The starting design is a 123-residue nanobody directed at a bacterial Imm33 domain-containing immunity protein.

Target: MFGFKNKKKYKIPGDKIRKLIDSNEGCIATDRITIDGCKVGFMYREVPSPSNPDSGWRFMSGDEDDDYMNNPENHSVYQVNTICNYDTEIIQFLDAPTGTAFIRDQTGKLVLDEDWESPED

Starting design: EVQLVESGGGLVQPGRSLTLSCAASGFTISSLSMGWYRQAPGKQRELVAAIYDDEPDYADSVKGRFTISRDNAKNSIYLQMNSLRPEDTALYYCAIIKGFEYDPSDTLWALHWGQGTQVTVSS

In silico complex, binder last:
């Protein structure tokens, strides 16, 4: 009934996506990761919407400016497993509770962002 | 800032018509999938109409009575509701809609919501 076709060309083709985690939960990620092929530079877990429950995870490369982030075309819905294929380092943090964020530091490692505050709904 | 603002709701008698409007600001709607959800008291929010690239689709409960449209010049979508029934009573929301990428399903996910506009159909 509501069948929409995606015309974006992803960096990793669908037939190359491997099952890396035992979950089908959804998430949002920016095109910087899936179109441009960047590693995850910032990730946070918010309370999911009651009408569209997902994992609460939101992933971005960390170099998106405000105009990029404010354009809904630059964001898409994925299984968390799909984003793991773009950056396997995120797997170790996926059990973190809502309200948690991680940022990639200058050494290239994802570390807890203790100063991050979850946006209000 | 991404904002969606619904308007046009009200109290109407059964069999009458209403037009709902949704004005978007902070972004351009022309290439996005958008739709109308409704939530009746005590019920789950449900998608009733959606549009992508001028291709509309409808839930069975409203097909033939409701028409979704888009006006890119006004950065707005509309819902024409004809032959209204008491069961159409709900808070109506405008939303940006996405399906799951790579492994598409029938599940559509609302990325952003408006605040809603109330439609009440009663004698």

All structures and binding effects here are computed rather than measured, and may be mistaken. Residues are numbered sequentially along each chain, not by an antibody scheme.

The binder's CDR3 lies along the target strand from H75 to Q79. CDR1 meets target P72 and E73, while CDR2 faces target F2 and F4 in the N-terminal loop. Each mutant is made from, and compared with, the best design so far, called the template.

## Y58S/A59G

Is Y58S/A59G tolerated without loss of predicted affinity?

Result: Yes, with predicted affinity about unchanged. In CDR2, Y58 only grazes target M1 and F2, and A59 only grazes F2. Their smaller replacements make no lasting contact, but there seems to be little to lose. The template stays.

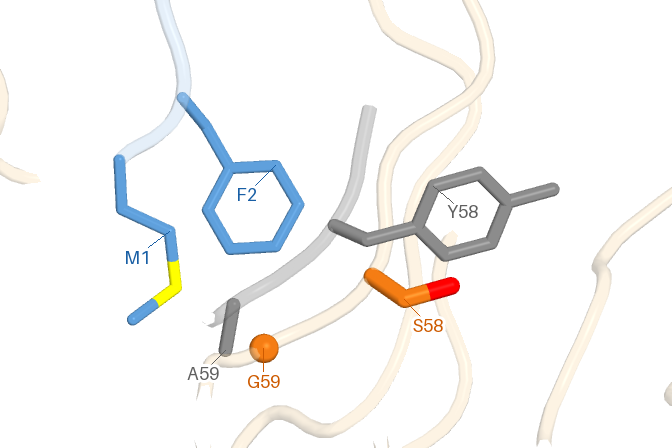
Y58S/A59G beside target M1 and F2, with old side chains gray, new ones orange and target residues blue. In every panel, a dashed line is a polar contact in that particular model; the text counts only contacts that most of the models share.

## F100R/Y102W

How does F100R/Y102W stack up against the template on predicted binding?

Result: Far behind, with no reliable pose. Binder F100 ordinarily rests against target G26, V77, Y78 and Q79. Binder Y102 nestles among target Y10, G14, I17, Y78 and T82, hydrogen bonding to Y86 and the I12 backbone. A charge at 100 or a larger ring at 102 could spoil this fit, but the pair does not separate them.

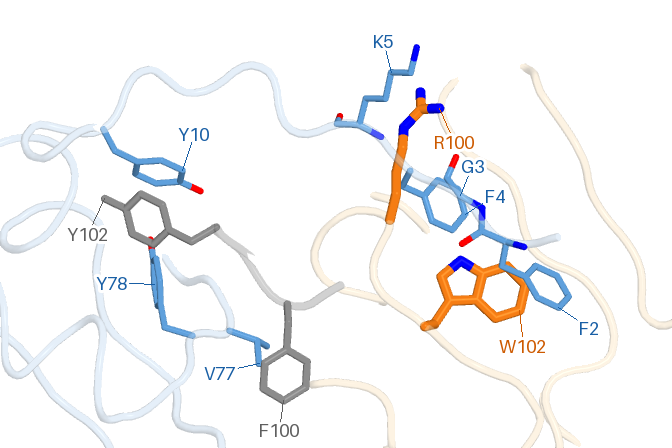
F100R/Y102W overlaid on the template's pose, with target F4, Y10, V77 and Y78.

## D53E

Is modelled binding impaired by D53E?

Result: No, it is preserved. D53 in CDR2 brushes target K7, while the longer glutamate keeps the charge but finds no regular partner. Framework R45 gains a hydrogen bond to target S51 without evident benefit, and the template stays.

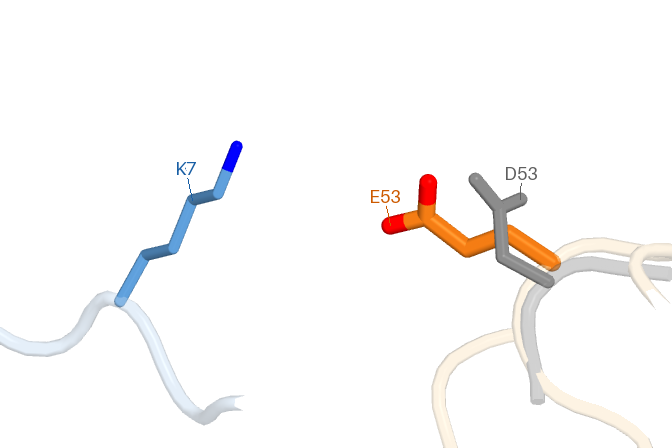
D53E with target K7.

## Y102F

True or false: compared with the template, Y102F changes predicted binding very little.

Result: False; predicted binding deteriorates, and the pose becomes uncertain. Phenylalanine keeps the ring but has no hydroxyl to offer target Y86 or the I12 backbone. This suggests that the pocket needs a polar partner as well as an aromatic one.

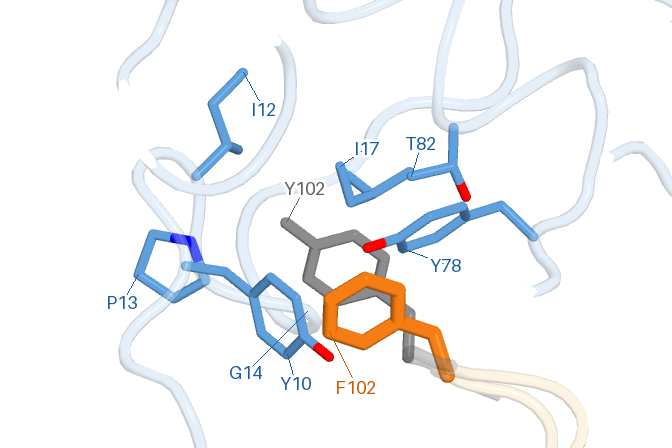
Y102F among target Y10, I12, G14, I17, Y78 and T82.

## S31H/A110L

Is S31H/A110L neutral as far as computed binding goes?

Result: No, it is severely detrimental, leaving no dependable pose. In the template, S31 hydrogen bonds to target E73, and the A110 backbone to target N52. Leucine retains that backbone but may crowd its surroundings, while histidine may not reproduce serine's bond. Either could be responsible.

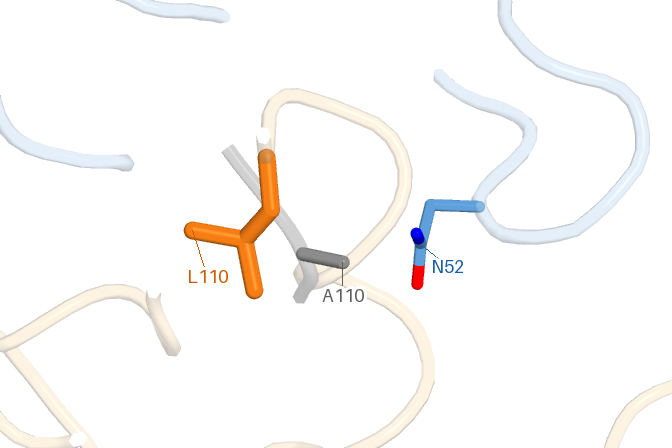
A110L overlaid on the template's pose, with target N52.

## F100W/Y102L

Is F100W/Y102L expected to weaken or strengthen the binder's grip?

Result: The expected grip weakens, and the binder cannot be placed with confidence. Tryptophan may be too bulky for the surface around target G26 and V77. Leucine gives up both the ring and the hydroxyl at 102, which could be enough alone, given Y102F.

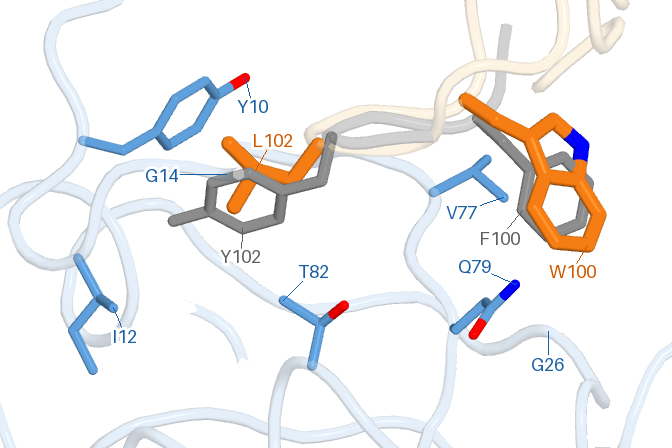
F100W/Y102L with target Y10, I12, G26, V77, Q79 and T82.

## F27S

Can the binder take F27S without losing predicted affinity?

Result: No, predicted affinity falls and the pose is unsettled. F27 in CDR1 joins binder V2, L32 and I96 around target P72. Aromatic rings pair well with proline, so serine probably removes useful nonpolar contact, and may also loosen the loop.

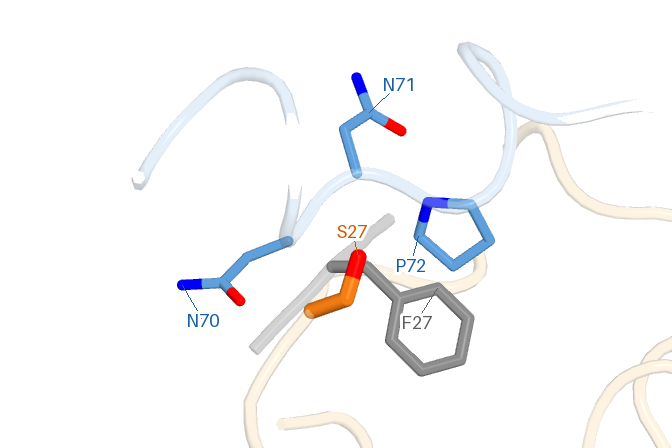
F27S with target N70, N71 and P72.

## L32R/I51M

How does L32R/I51M compare with the template on modelled binding?

Result: It trails by a wide margin, with no trustworthy pose. Binder L32 lies against target P72 and E73, whereas I51 has no persistent target contact. Arginine is thus the likelier culprit, perhaps too long and polar despite the nearby glutamate, though I51M could disturb the binder's own fold.

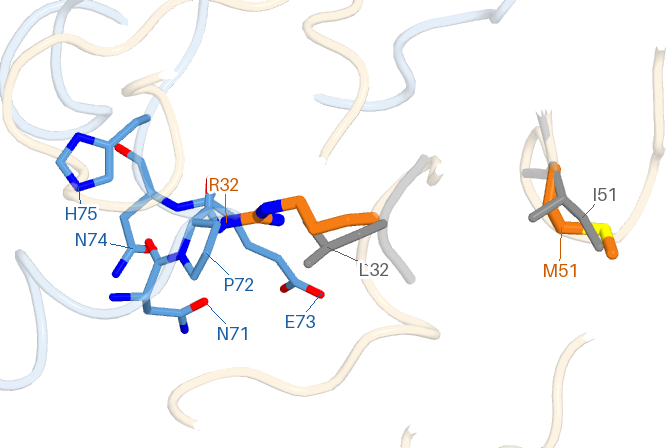
L32R/I51M overlaid on the template's pose, with target N71 through H75.

## G99M

Does G99M impair predicted binding?

Result: Not at all; it enhances it. G99 in CDR3 has no side chain and only skims target V77, while methionine reaches target F4. Covering that ring with a flexible, nonpolar side chain plausibly explains the gain. This mutant becomes the template.

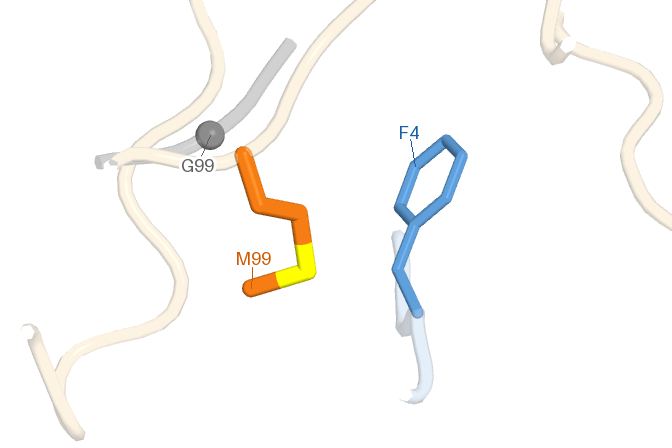
G99M with target F4.

## T107R/W109F

True or false: T107R/W109F makes little difference to computed binding.

Result: False; computed binding improves. Binder F109 keeps tryptophan's contacts with target N52, D54 and V77 and adds I28. R107 lightly touches target N24 and Q79, where threonine had no stable contact. Binder K98 also settles against target V77, as E101 loses its packing with target S76 and V77. The smaller ring may fit better, but neither mutation is tested alone. Both enter the template.

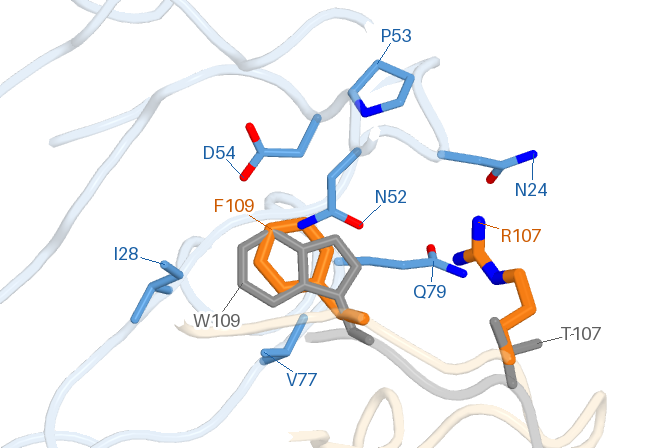
T107R/W109F with target N24, I28, N52, D54, V77 and Q79.

## S33A/D57I

Is S33A/D57I a neutral change for predicted binding?

Result: No, it is beneficial. In the current template, S33 has no consistent contact and D57 scarcely reaches target F2. Now A33 meets target F4 and I57 lies against F2. Nonpolar side chains probably suit these rings better than a hydroxyl and a carboxylate, though the credit cannot be divided. Both are carried forward.

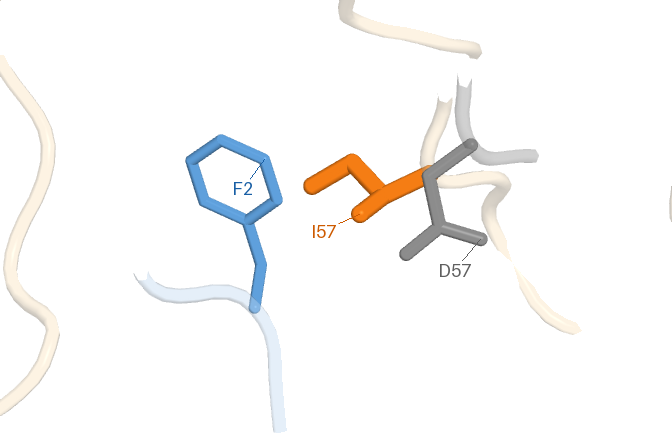
D57I with target F2.

## F100I/Y102D

Does F100I/Y102D weaken or strengthen the modelled grip?

Result: It weakens it. Binder I100 keeps target V77 and Y78 but loses G26. D102 hydrogen bonds to target T82 but forfeits tyrosine's packing and its bonds to I12 and Y86. Binder E101 also loses its hydrogen bond to target Y10. The smaller pair apparently leaves this site underfilled.

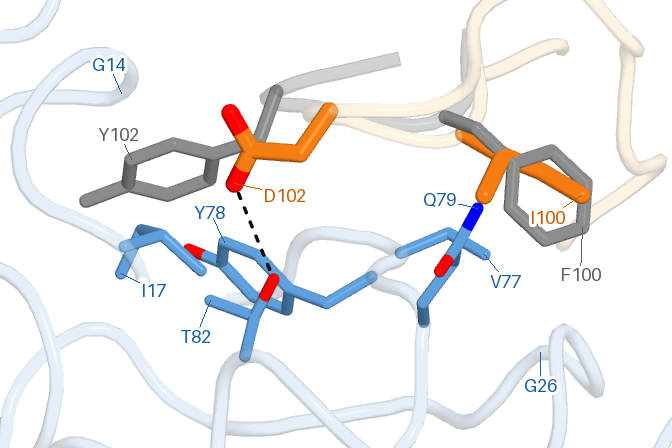
F100I/Y102D with target G14, I17, G26, V77, Y78 and T82.

## S31Q/Y52H

Is S31Q/Y52H tolerated without loss of computed affinity?

Result: Yes, computed affinity holds roughly level. Binder Q31 touches target E73 without serine's hydrogen bond. H52 keeps contact with target F4 and adds G3, hydrogen bonding to its backbone, while binder I57 and L108 pick up target M1. Gains and losses may cancel, and the template stays.

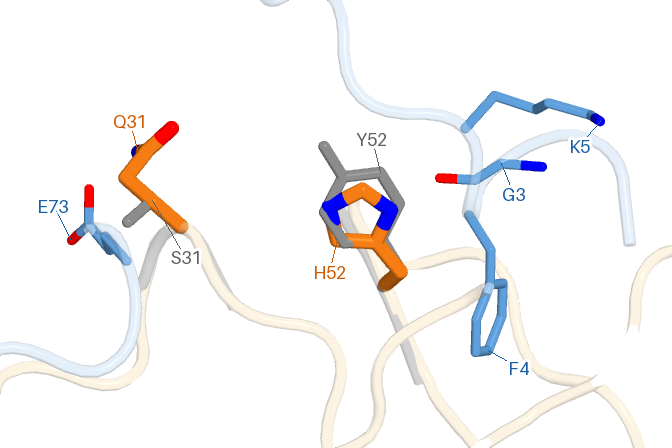
S31Q/Y52H with target G3, F4, K5 and E73.

## F100N

Where does F100N stand against the template on predicted binding?

Result: Behind it. Asparagine retains target Y78 but lets go of G26 and V77, and binder L111 loses target I28. A new salt bridge from binder D53 to target K7 does not compensate. This single mutation suggests that position 100 needs a broad nonpolar face in its own right.

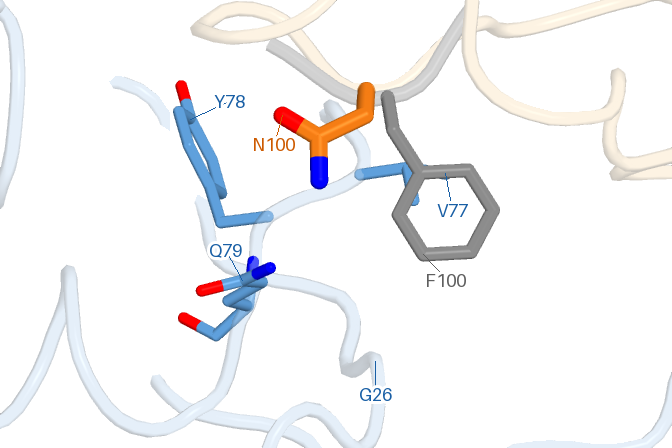
F100N with target G26, V77, Y78 and Q79.

## I57R

Is computed binding impaired by I57R?

Result: No, it is maintained. Arginine keeps isoleucine's contact with target F2 and adds F4. Binder L47 also meets target F2, and binder D53 forms a salt bridge with target K7, yet the extra contacts bring no clear gain. Arginine's long chain and flat, cationic tip may serve against these rings as well as isoleucine does. The template keeps I57.

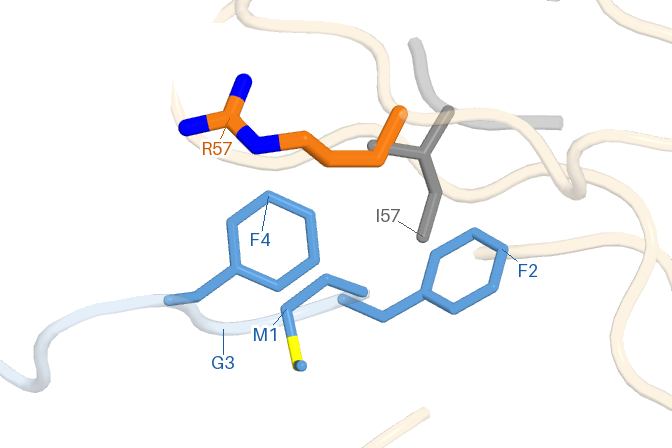
I57R with target M1, F2, G3 and F4.

## F109Q/A110D

True or false: F109Q/A110D leaves modelled binding nearly unchanged.

Result: False; modelled binding deteriorates sharply, and no convincing pose emerges. Glutamine removes the ring that sits against target I28, N52, D54 and V77. Aspartate adds a charge where the binder backbone bonds to target N52, possibly repelling target D54. Either or both could account for the drop.

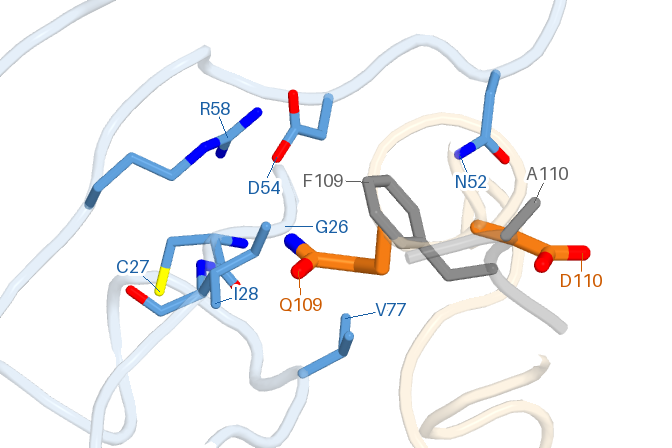
F109Q/A110D overlaid on the template's pose, with target I28, N52, D54 and V77.

## Y52F

Is Y52F neutral as far as predicted binding goes?

Result: Yes, essentially neutral. Binder F52 keeps tyrosine's contact with target F4 and adds F2. Binder D106 also reaches target F2, while A33 loses target F4. This hydroxyl seems dispensable, unlike the one at 102. The template stays.

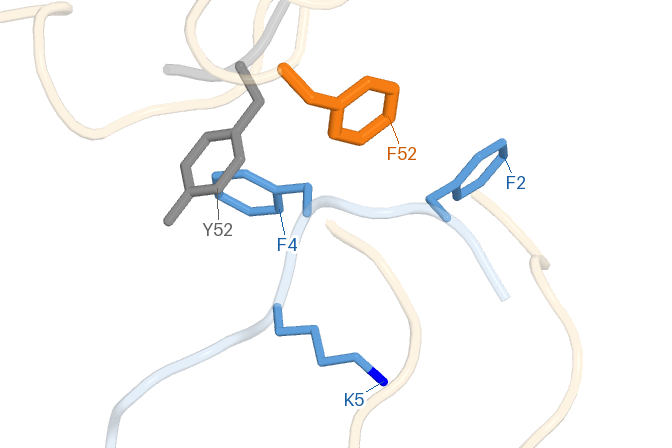
Y52F with target F2, F4 and K5.

## What the target wants

The best design is S33A/D57I/G99M/T107R/W109F. It is predicted to bind far better than the start, with a confidently modelled interface.

Final design: EVQLVESGGGLVQPGRSLTLSCAASGFTISSLAMGWYRQAPGKQRELVAAIYDDEPIYADSVKGRFTISRDNAKNSIYLQMNSLRPEDTALYYCAIIKMFEYDPSDRLFALHWGQGTQVTVSS

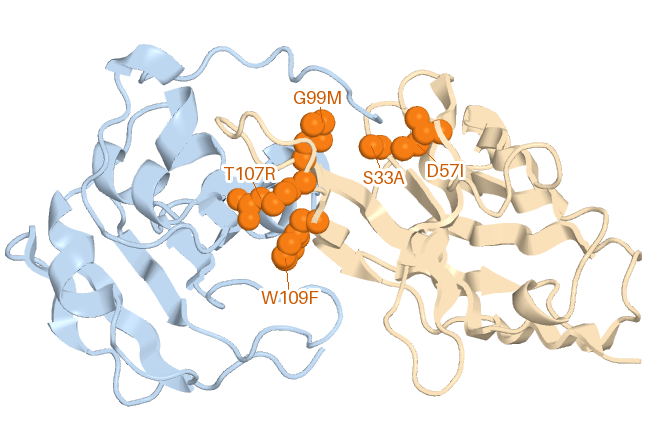
The final complex, with the target pale blue, the binder pale orange and side chains that differ from the start as orange spheres.

The predictions favor an interface carried by CDR3, with phenylalanine at binder position 100 against target V77 and Y78, and tyrosine at 102 bonding to target I12 and Y86. They also favor an aromatic ring at 109 and a small residue at 110, although that evidence comes from paired mutations. Around target P72, they favor keeping binder F27 and probably L32 nonpolar.

Target F2 and F4 appear to reward nonpolar cover, supplied by binder M99 and the A33/I57 pair. This side is more forgiving: position 57 also accepts arginine, 52 accepts other rings, and the changes at 53, 58 and 59 matter little.

The predictions argue against losing the hydroxyl at 102 or putting small polar residues at 27 or 100. The largest losses come from pairs that bring charge to binder positions 32, 100 or 110, or bulk to 110, so those changes are best avoided.